The target was a STAS domain-containing protein from Fibrobacter sp.

Target sequence: MSEVDNLALEVTLKNSEDTPLLELTGRIVDADVKKFQRRIEQLYKKKHQQIVVDVSHATFMDSHGLGTIVYYHTLMQKEKRVLVILNANPDRASYLNRLFELTNLDKVLKIVQHL

Starting minibinder sequence: SLEEEIEELFDEIEEIVEELMKEDDNPDDLELIKIVLRFYKSFFKKFKDNKEIQETIKEILSSMKAKLKQ

Structure prediction before any mutation:
């Protein structure tokens, strides 16, 4: 009975009109990154000025997930569009909070605690 | 060139991390930084023909270098 303990990444689209929000819940790893990649690509191809990726409930992100964020940040920035990373997780010891702080990613990416 | 600047940044950051590991008792954080550097090396190679992505990589590495020097 370990299938529940290995919960796959859930990608939920909210507020799809002018400012779509992709809510990521769980671990952003391996094949599950392709779920994220497919959904963000669909939103990128629509002409949204702003796309929000909510990682507040993500517990881990591998290099492919991080690469996806950097890739779409770069593409959107060139087009004068913005990718916003919403991280409302208050646990400063969490993996993602440590990753963002240690690498100074918030100086390059737009990472906010609230919209 | 932009590629040469990025390669120098990788080398500089790796030197800083190696020195910090000699003096720092918190290897978990430094190991996470090494994992991220390995990722950016692969990412840099994958997108060698994309100047915009290379500029983003340069920004990230420059920011990491500045943080580590503090």
């Amino acid at each position: 009975m370990s299938e529940v303990d290995n919960l796959a990444l859930e990608v939920t689209l909210k507020n799809s009109e002018d400012t779509p929000l992709l809510e990521l819940t769980g671990r952003i790893v391996d094949a599950d990154v392709k779920k994220f990649q497919r959904r963000i690509e669909q939103l990128y191809k629509k002409k949204h000025q702003q796309i929000v990726v909510d990682v507040s409930h993500a517990t881990f992100m591998d290099s492919h997930g991080l690469g996806t964020i950097v890739y779409y940040h770069t593409l959107m920035q060139k087009e004068k569009r913005v990718l916003v990373i919403l991280n409302a997780n208050p646990d400063r010891a969490s993996y993602l909070n440590r990753l963002f702080e240690l690498t100074n990613l918030d100086k390059v990416l737009k990472i906010v605690q609230h919209l | 060139s932009l590629e040469e600047e990025i390669e120098e940044l990788f080398d500089e950051i790796e030197e800083i991390v190696e020195e910090l590991m000699k003096e720092d008792d918190n290897p978990d954080d430094l190991e996470l930084i090494k994992i991220v550097l390995r990722f950016y090396k692969s990412f840099f190679k994958k997108f060698k023909d994309n100047k915009e992505i290379q500029e983003t990589i340069k920004e990230i590495l420059s920011s990491m270098k500045a943080k580590l020097k503090q």

All structures and binding outcomes described here were computed by a predictive model, not measured.

## Trial 1

The paired change Leu32→Glu/Glu52→Arg was predicted to impair binding severely. In the starting design, Leu32 on the binder's second helix lay against target Tyr95, Arg98, Leu99 and Leu102, while Glu52 on the third helix formed a salt bridge with target Lys78. The variant could not be placed reliably on the target. Either a carboxylate in a largely nonpolar patch or an arginine facing a lysine could have been responsible. The starting design remained the current lead.

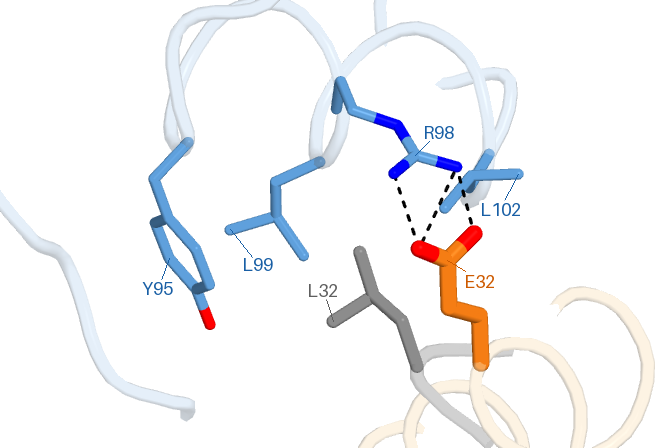
Leu32→Glu is shown with the old side chain in gray, the new one in orange, and target Tyr95, Arg98, Leu99 and Leu102 in blue. These views use one predicted model apiece and draw its polar contacts as dashes; a bond that most other predictions lack is treated as absent in the text.

## Trial 2

Lys67→Asp, on the third helix, was predicted to impair binding. The lysine had donated a hydrogen bond to the backbone of target Glu101 and rested against target Asn104. With aspartate, no dependable binding arrangement emerged. A short, negative side chain could not supply that bond and may have been repelled by Glu101. The change was discarded.

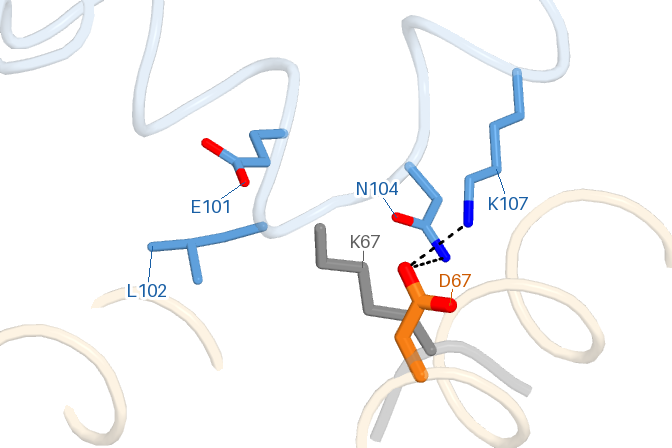
Lys67→Asp is shown with target Glu101, Leu102, Asn104 and Lys107.

## Trial 3

Met64→Gln, also on the third helix, was predicted to impair binding. Like methionine, glutamine lay against target Thr103, and it added a hydrogen bond to the backbone of target Leu102. Nearby, binder Ser63 lost its bond to the backbone of target Asn104. The new polar contact may have been a poor exchange for the fit of methionine's flexible, nonpolar chain, and methionine stayed.

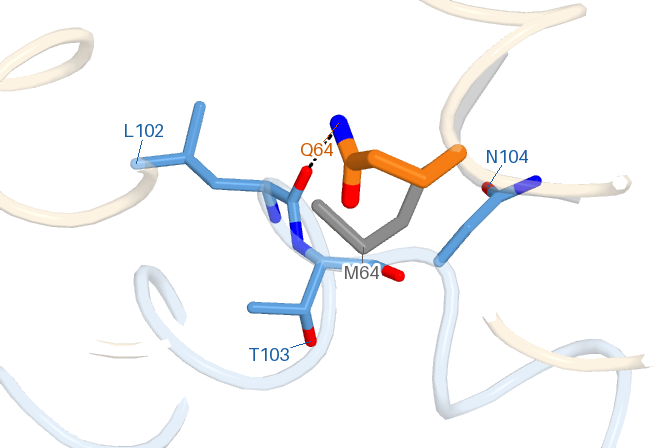
Met64→Gln is shown with target Leu102, Thr103 and Asn104.

## Trial 4

Asp28→Trp/Ile53→Met was predicted to impair binding greatly. Asp28, on the second helix, had only grazed target Arg98, whereas Ile53, on the third, had nestled against target Tyr71 and Thr74. The variant's position on the target was uncertain. A bulky ring at the margin or the loss of isoleucine's branched shape might have disturbed the fit, but the two effects could not be separated. Neither change was kept.

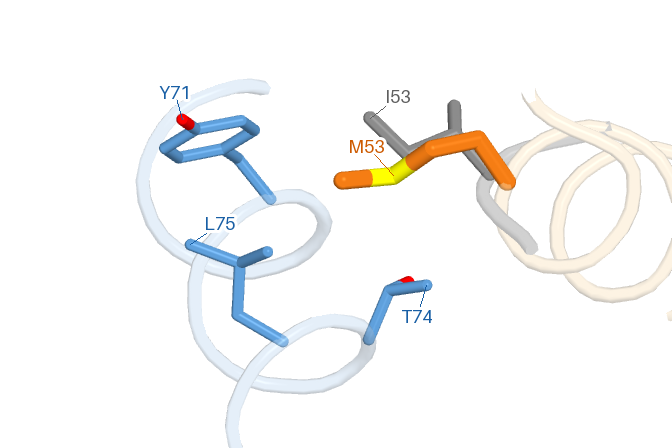
Ile53→Met is shown with target Tyr71, Thr74 and Leu75.

## Trial 5

Val36→Tyr, on the second helix, was predicted to impair binding. Valine had contacted target Thr103. Tyrosine instead reached target Ser63, Leu66 and Leu99 and formed hydrogen bonds to target Tyr95 and the backbone of target Met61. However, binder Leu32 lost contact with Leu99, and binder Phe39 with Leu66. The ring seemed to win its contacts by crowding out its neighbors, and valine was retained.

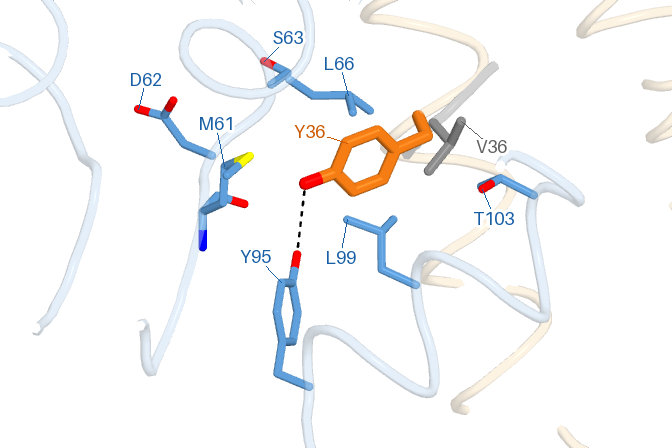
Val36→Tyr is shown with target Met61, Asp62, Ser63, Leu66, Tyr95, Leu99 and Thr103.

## Trial 6

Met64→Leu was predicted to impair binding. Leucine preserved the contact with target Thr103, and binder Lys67 gained one with target Leu102, but binder Ser63 again lost its bond to the backbone of target Asn104. Since both a polar and a nonpolar replacement had fared worse, methionine's particular length and flexibility probably mattered beyond its hydrophobicity. The current lead was unchanged.

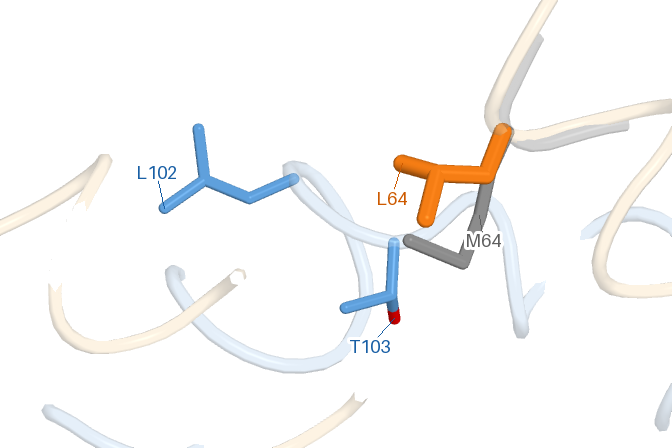
Met64→Leu is shown with target Leu102 and Thr103.

## Trial 7

Ile35→Met, on the second helix, was predicted to improve binding. Isoleucine had made no consistent contact with the target, while the longer methionine just brushed target Tyr95. So light a touch hardly explained the gain, although methionine's greater ease in a helix may have contributed. The variant became the current lead.

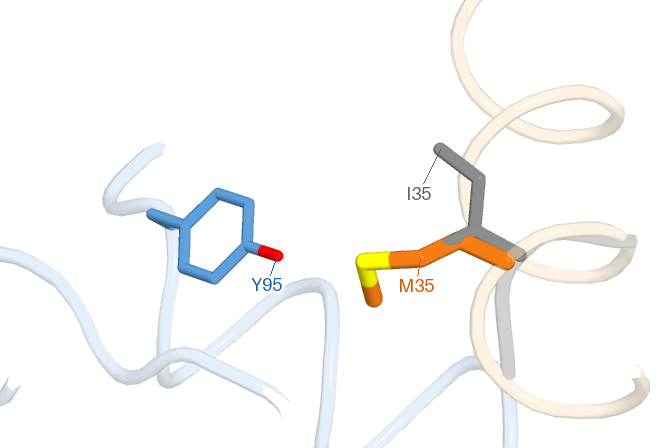
Ile35→Met is shown with target Tyr95.

## Trial 8

The binder change Ser63→Ala, on the third helix, was predicted to improve binding greatly. Serine had been hydrogen bonded to both the side chain and the backbone of Asn104, in a target loop. Alanine kept only the bond made by its own backbone and settled against Asn104.

Hydrogen bonds at an interface replace bonds to water, so the hydroxyl may have offered little net benefit. Alanine also favors a helix more than serine does, which could have steadied this segment. Ala63 joined Met35 in the current lead.

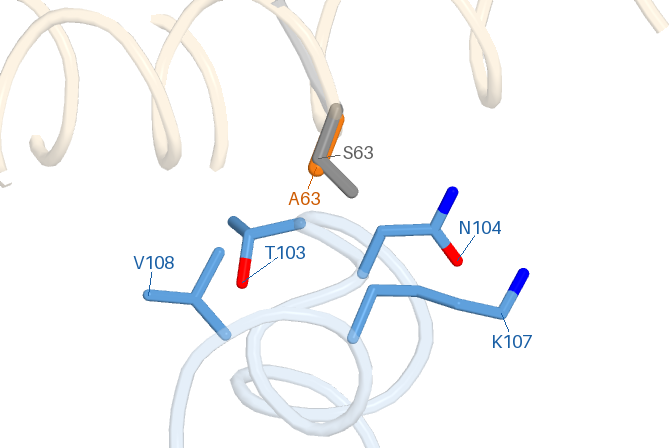
Ser63→Ala is shown with target Thr103, Asn104, Lys107 and Val108.

## Trial 9

Leu32→Ile was predicted to leave binding about the same. In the current lead, leucine touched target Tyr95, Arg98 and Leu99. Isoleucine kept Tyr95 and Leu99 and exchanged Arg98 for Leu102. The patch apparently accepted either branching pattern in a nonpolar side chain of this size. With no advantage to the change, leucine stayed.

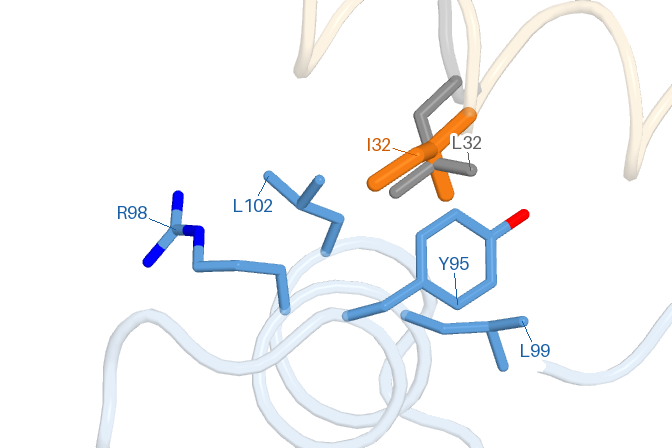
Leu32→Ile is shown with target Tyr95, Arg98, Leu99 and Leu102.

## Trial 10

Val36→Phe was predicted to impair binding. Phenylalanine kept valine's contact with target Thr103 and added target Leu66, Leu99 and Leu105, but binder Phe39 was again parted from Leu66. The same loss with both tyrosine and phenylalanine pointed to the bulk of the ring as the likely problem, even among nonpolar neighbors. The change was dropped.

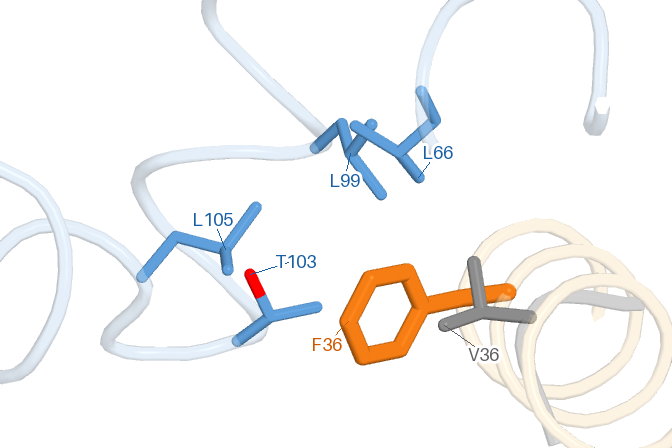
Val36→Phe is shown with target Leu66, Leu99, Thr103 and Leu105.

## Trial 11

Together on the third helix, Ile60→Leu/Ala66→Ser was predicted to improve binding. Ile60 had lain against target Val70, Leu105 and Val108, and leucine retained the two valines. Ala66 had no lasting target contact, while serine lightly touched target Asn104. Binder Phe39 also gained contact with Val70.

The nonpolar side chains may have settled more comfortably around Val70, but neither change was tested alone, so the gain belonged to the pair. Both entered the current lead.

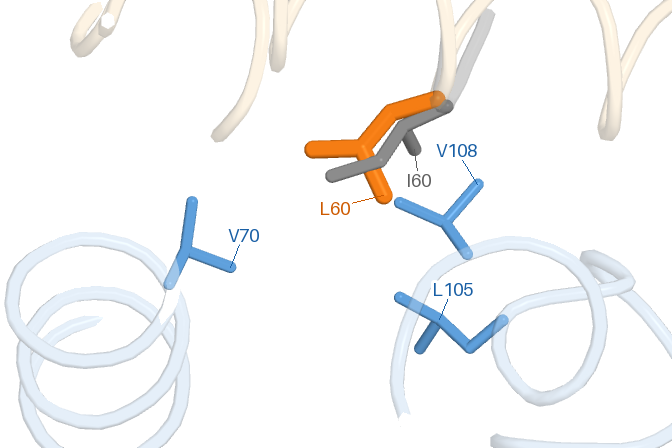
Ile60→Leu is shown with target Val70, Leu105 and Val108.

## Trial 12

Arg38→Lys, on the second helix, was predicted to make little difference to binding. Neither side chain engaged the target consistently, and the positive charge was conserved. Binder Phe39 lost its contact with target Val70 without an evident penalty, suggesting that this contact alone was not decisive. Arginine was retained.

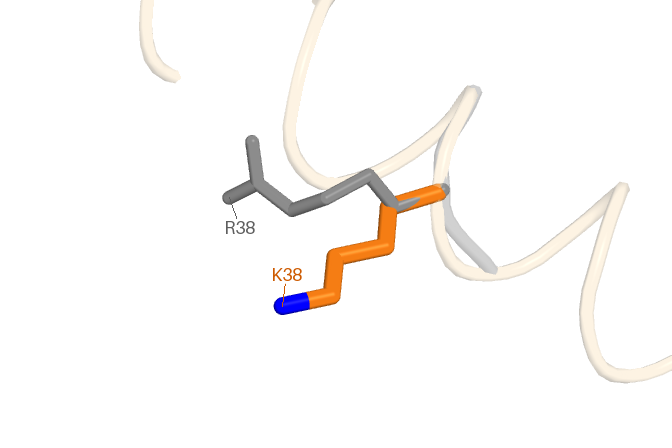
Arg38→Lys is shown with no target residue close enough to be drawn.

## Trial 13

Ile53→Lys was predicted to impair binding severely. Isoleucine had provided a nonpolar surface against target Tyr71 and Thr74, and the lysine variant found no well-defined position on the target. Lysine probably gave up that close fit while bringing a charge into a sheltered site near target Lys78. The current lead stood.

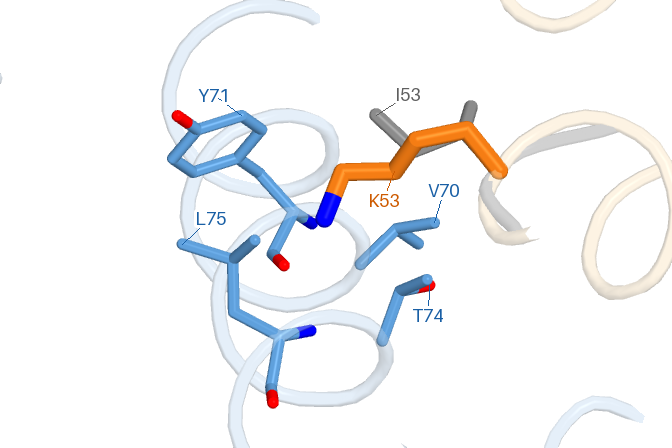
Ile53→Lys, with the variant laid onto the earlier design's pose, is shown with target Val70, Tyr71, Thr74 and Leu75.

## Trial 14

Asp28→Glu/Ile53→Lys was also predicted to impair binding severely. Asp28 had made only glancing contact with target Arg98, while Ile53 had rested on target Tyr71 and Thr74. Once more the complex could not be modelled with confidence. Lys53 alone had been enough to produce such a result, and the longer acid at position 28 did not rescue it. Both changes were discarded.

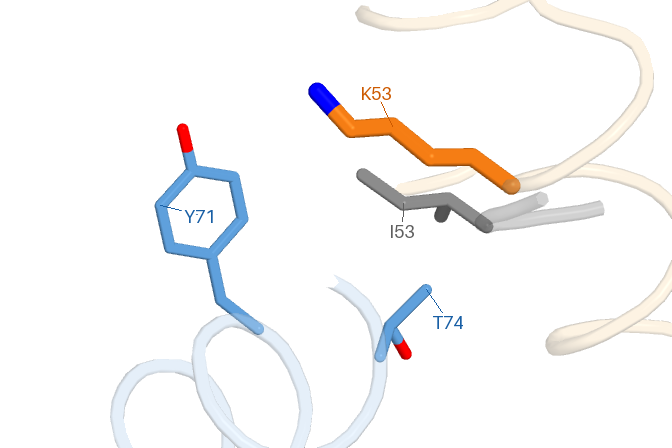
Ile53→Lys is shown with target Tyr71 and Thr74.

## Trial 15

On its own, Asp28→Glu was predicted to leave binding essentially unchanged. Glutamate skimmed target Arg98 just as aspartate had, and binder Ile33 lost a contact with target Leu102 at no apparent cost. This margin seemed to tolerate either acid, which further implicated Lys53 in the preceding trial. Aspartate stayed.

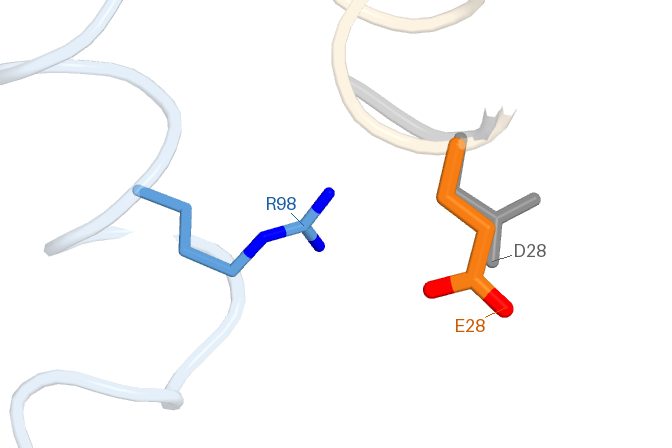
Asp28→Glu is shown with target Arg98.

## Trial 16

Ala63→Gln was predicted to have little effect on binding. Glutamine preserved the hydrogen bond from the binder's backbone to target Asn104, but its side chain lay against target Lys107 and Val108 instead of Asn104. Binder Lys67 lost the salt bridge that it made with target Glu101 in the current lead.

Position 63 therefore did not seem to require a small or nonpolar residue. Glutamine and alanine both suit a helix better than serine, which may explain their similar performance. Alanine was kept.

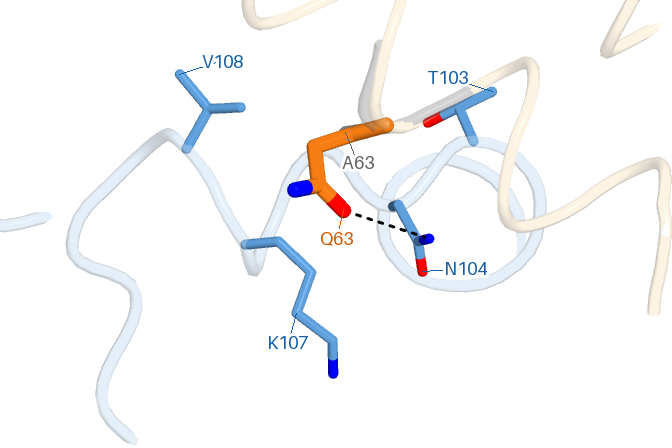
Ala63→Gln is shown with target Thr103, Asn104, Lys107 and Val108.

## Trial 17

Ile33→Leu, on the second helix, was predicted neither to improve nor to impair binding appreciably. Both isomers lay against target Leu102, suggesting that either supplied enough nonpolar surface. Binder Met64 lost contact with target Thr103, so that contact alone probably did not explain the earlier preference for methionine. The change was not adopted.

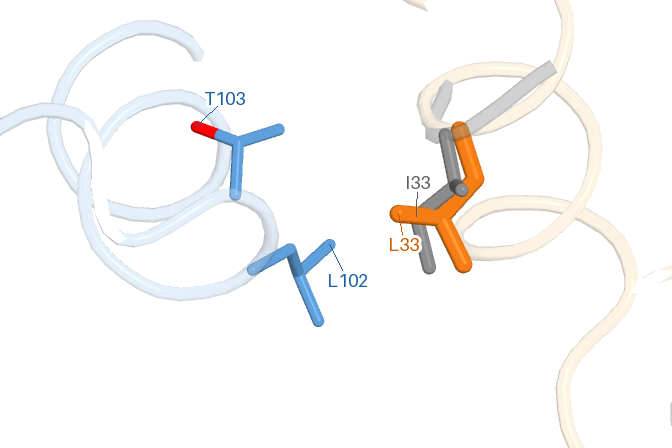
Ile33→Leu is shown with target Leu102 and Thr103.

## The resulting design

The best design overall came from trial 11 and carried Ile35→Met/Ile60→Leu/Ser63→Ala/Ala66→Ser. It was predicted to bind far better than the starting design, and its interface was modelled with confidence.

Final minibinder sequence: SLEEEIEELFDEIEEIVEELMKEDDNPDDLELIKMVLRFYKSFFKKFKDNKEIQETIKELLSAMKSKLKQ

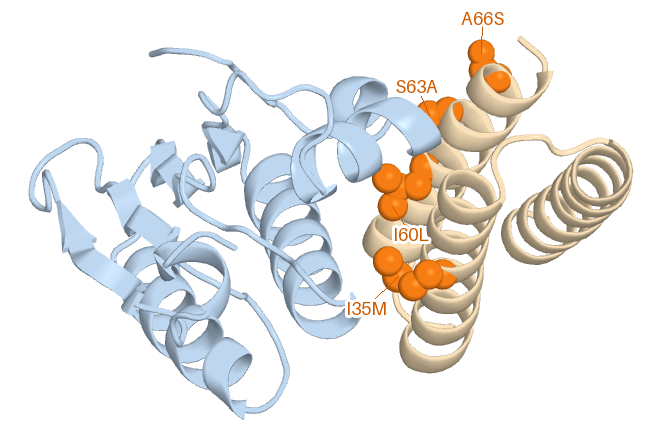
The whole final complex is shown with the target in pale blue, the binder in pale orange, and the side chains that differ from the start as orange spheres.

The predictions favored a largely nonpolar face built from the binder's second and third helices. Binder Phe39, Phe43 and Phe47, which were never varied, covered the target helix running from Ser63 to Tyr71. Beside them, binder position 53 favored isoleucine against target Tyr71 and Thr74, and Leu60 met target Val70 and Val108. Binder positions 32 and 33 accepted leucine or isoleucine against the target helix bearing Tyr95, Leu99 and Leu102. Near target Thr103, the preferred residues were a compact valine at 36 and a flexible methionine at 64. Methionine was also favored at 35, on the margin.

Polar contacts bordered this face. Binder Asp29, Glu52 and Lys67 formed salt bridges with target Arg98, Lys78 and Glu101, respectively, and binder Thr56 hydrogen bonded to target Thr74. Binder position 63 did best with a good helix former, alanine or glutamine, whose backbone bonded to target Asn104.

The predictions argued against aromatic rings at 36, lysine at 53, aspartate at 67, and glutamine or leucine at 64. Glutamate at 32 with arginine at 52, and tryptophan at 28 with methionine at 53, were disfavored as pairs. Overall, they favored side chains that fitted alongside their neighbors and supported the helices over those that merely added contacts or hydrogen bonds.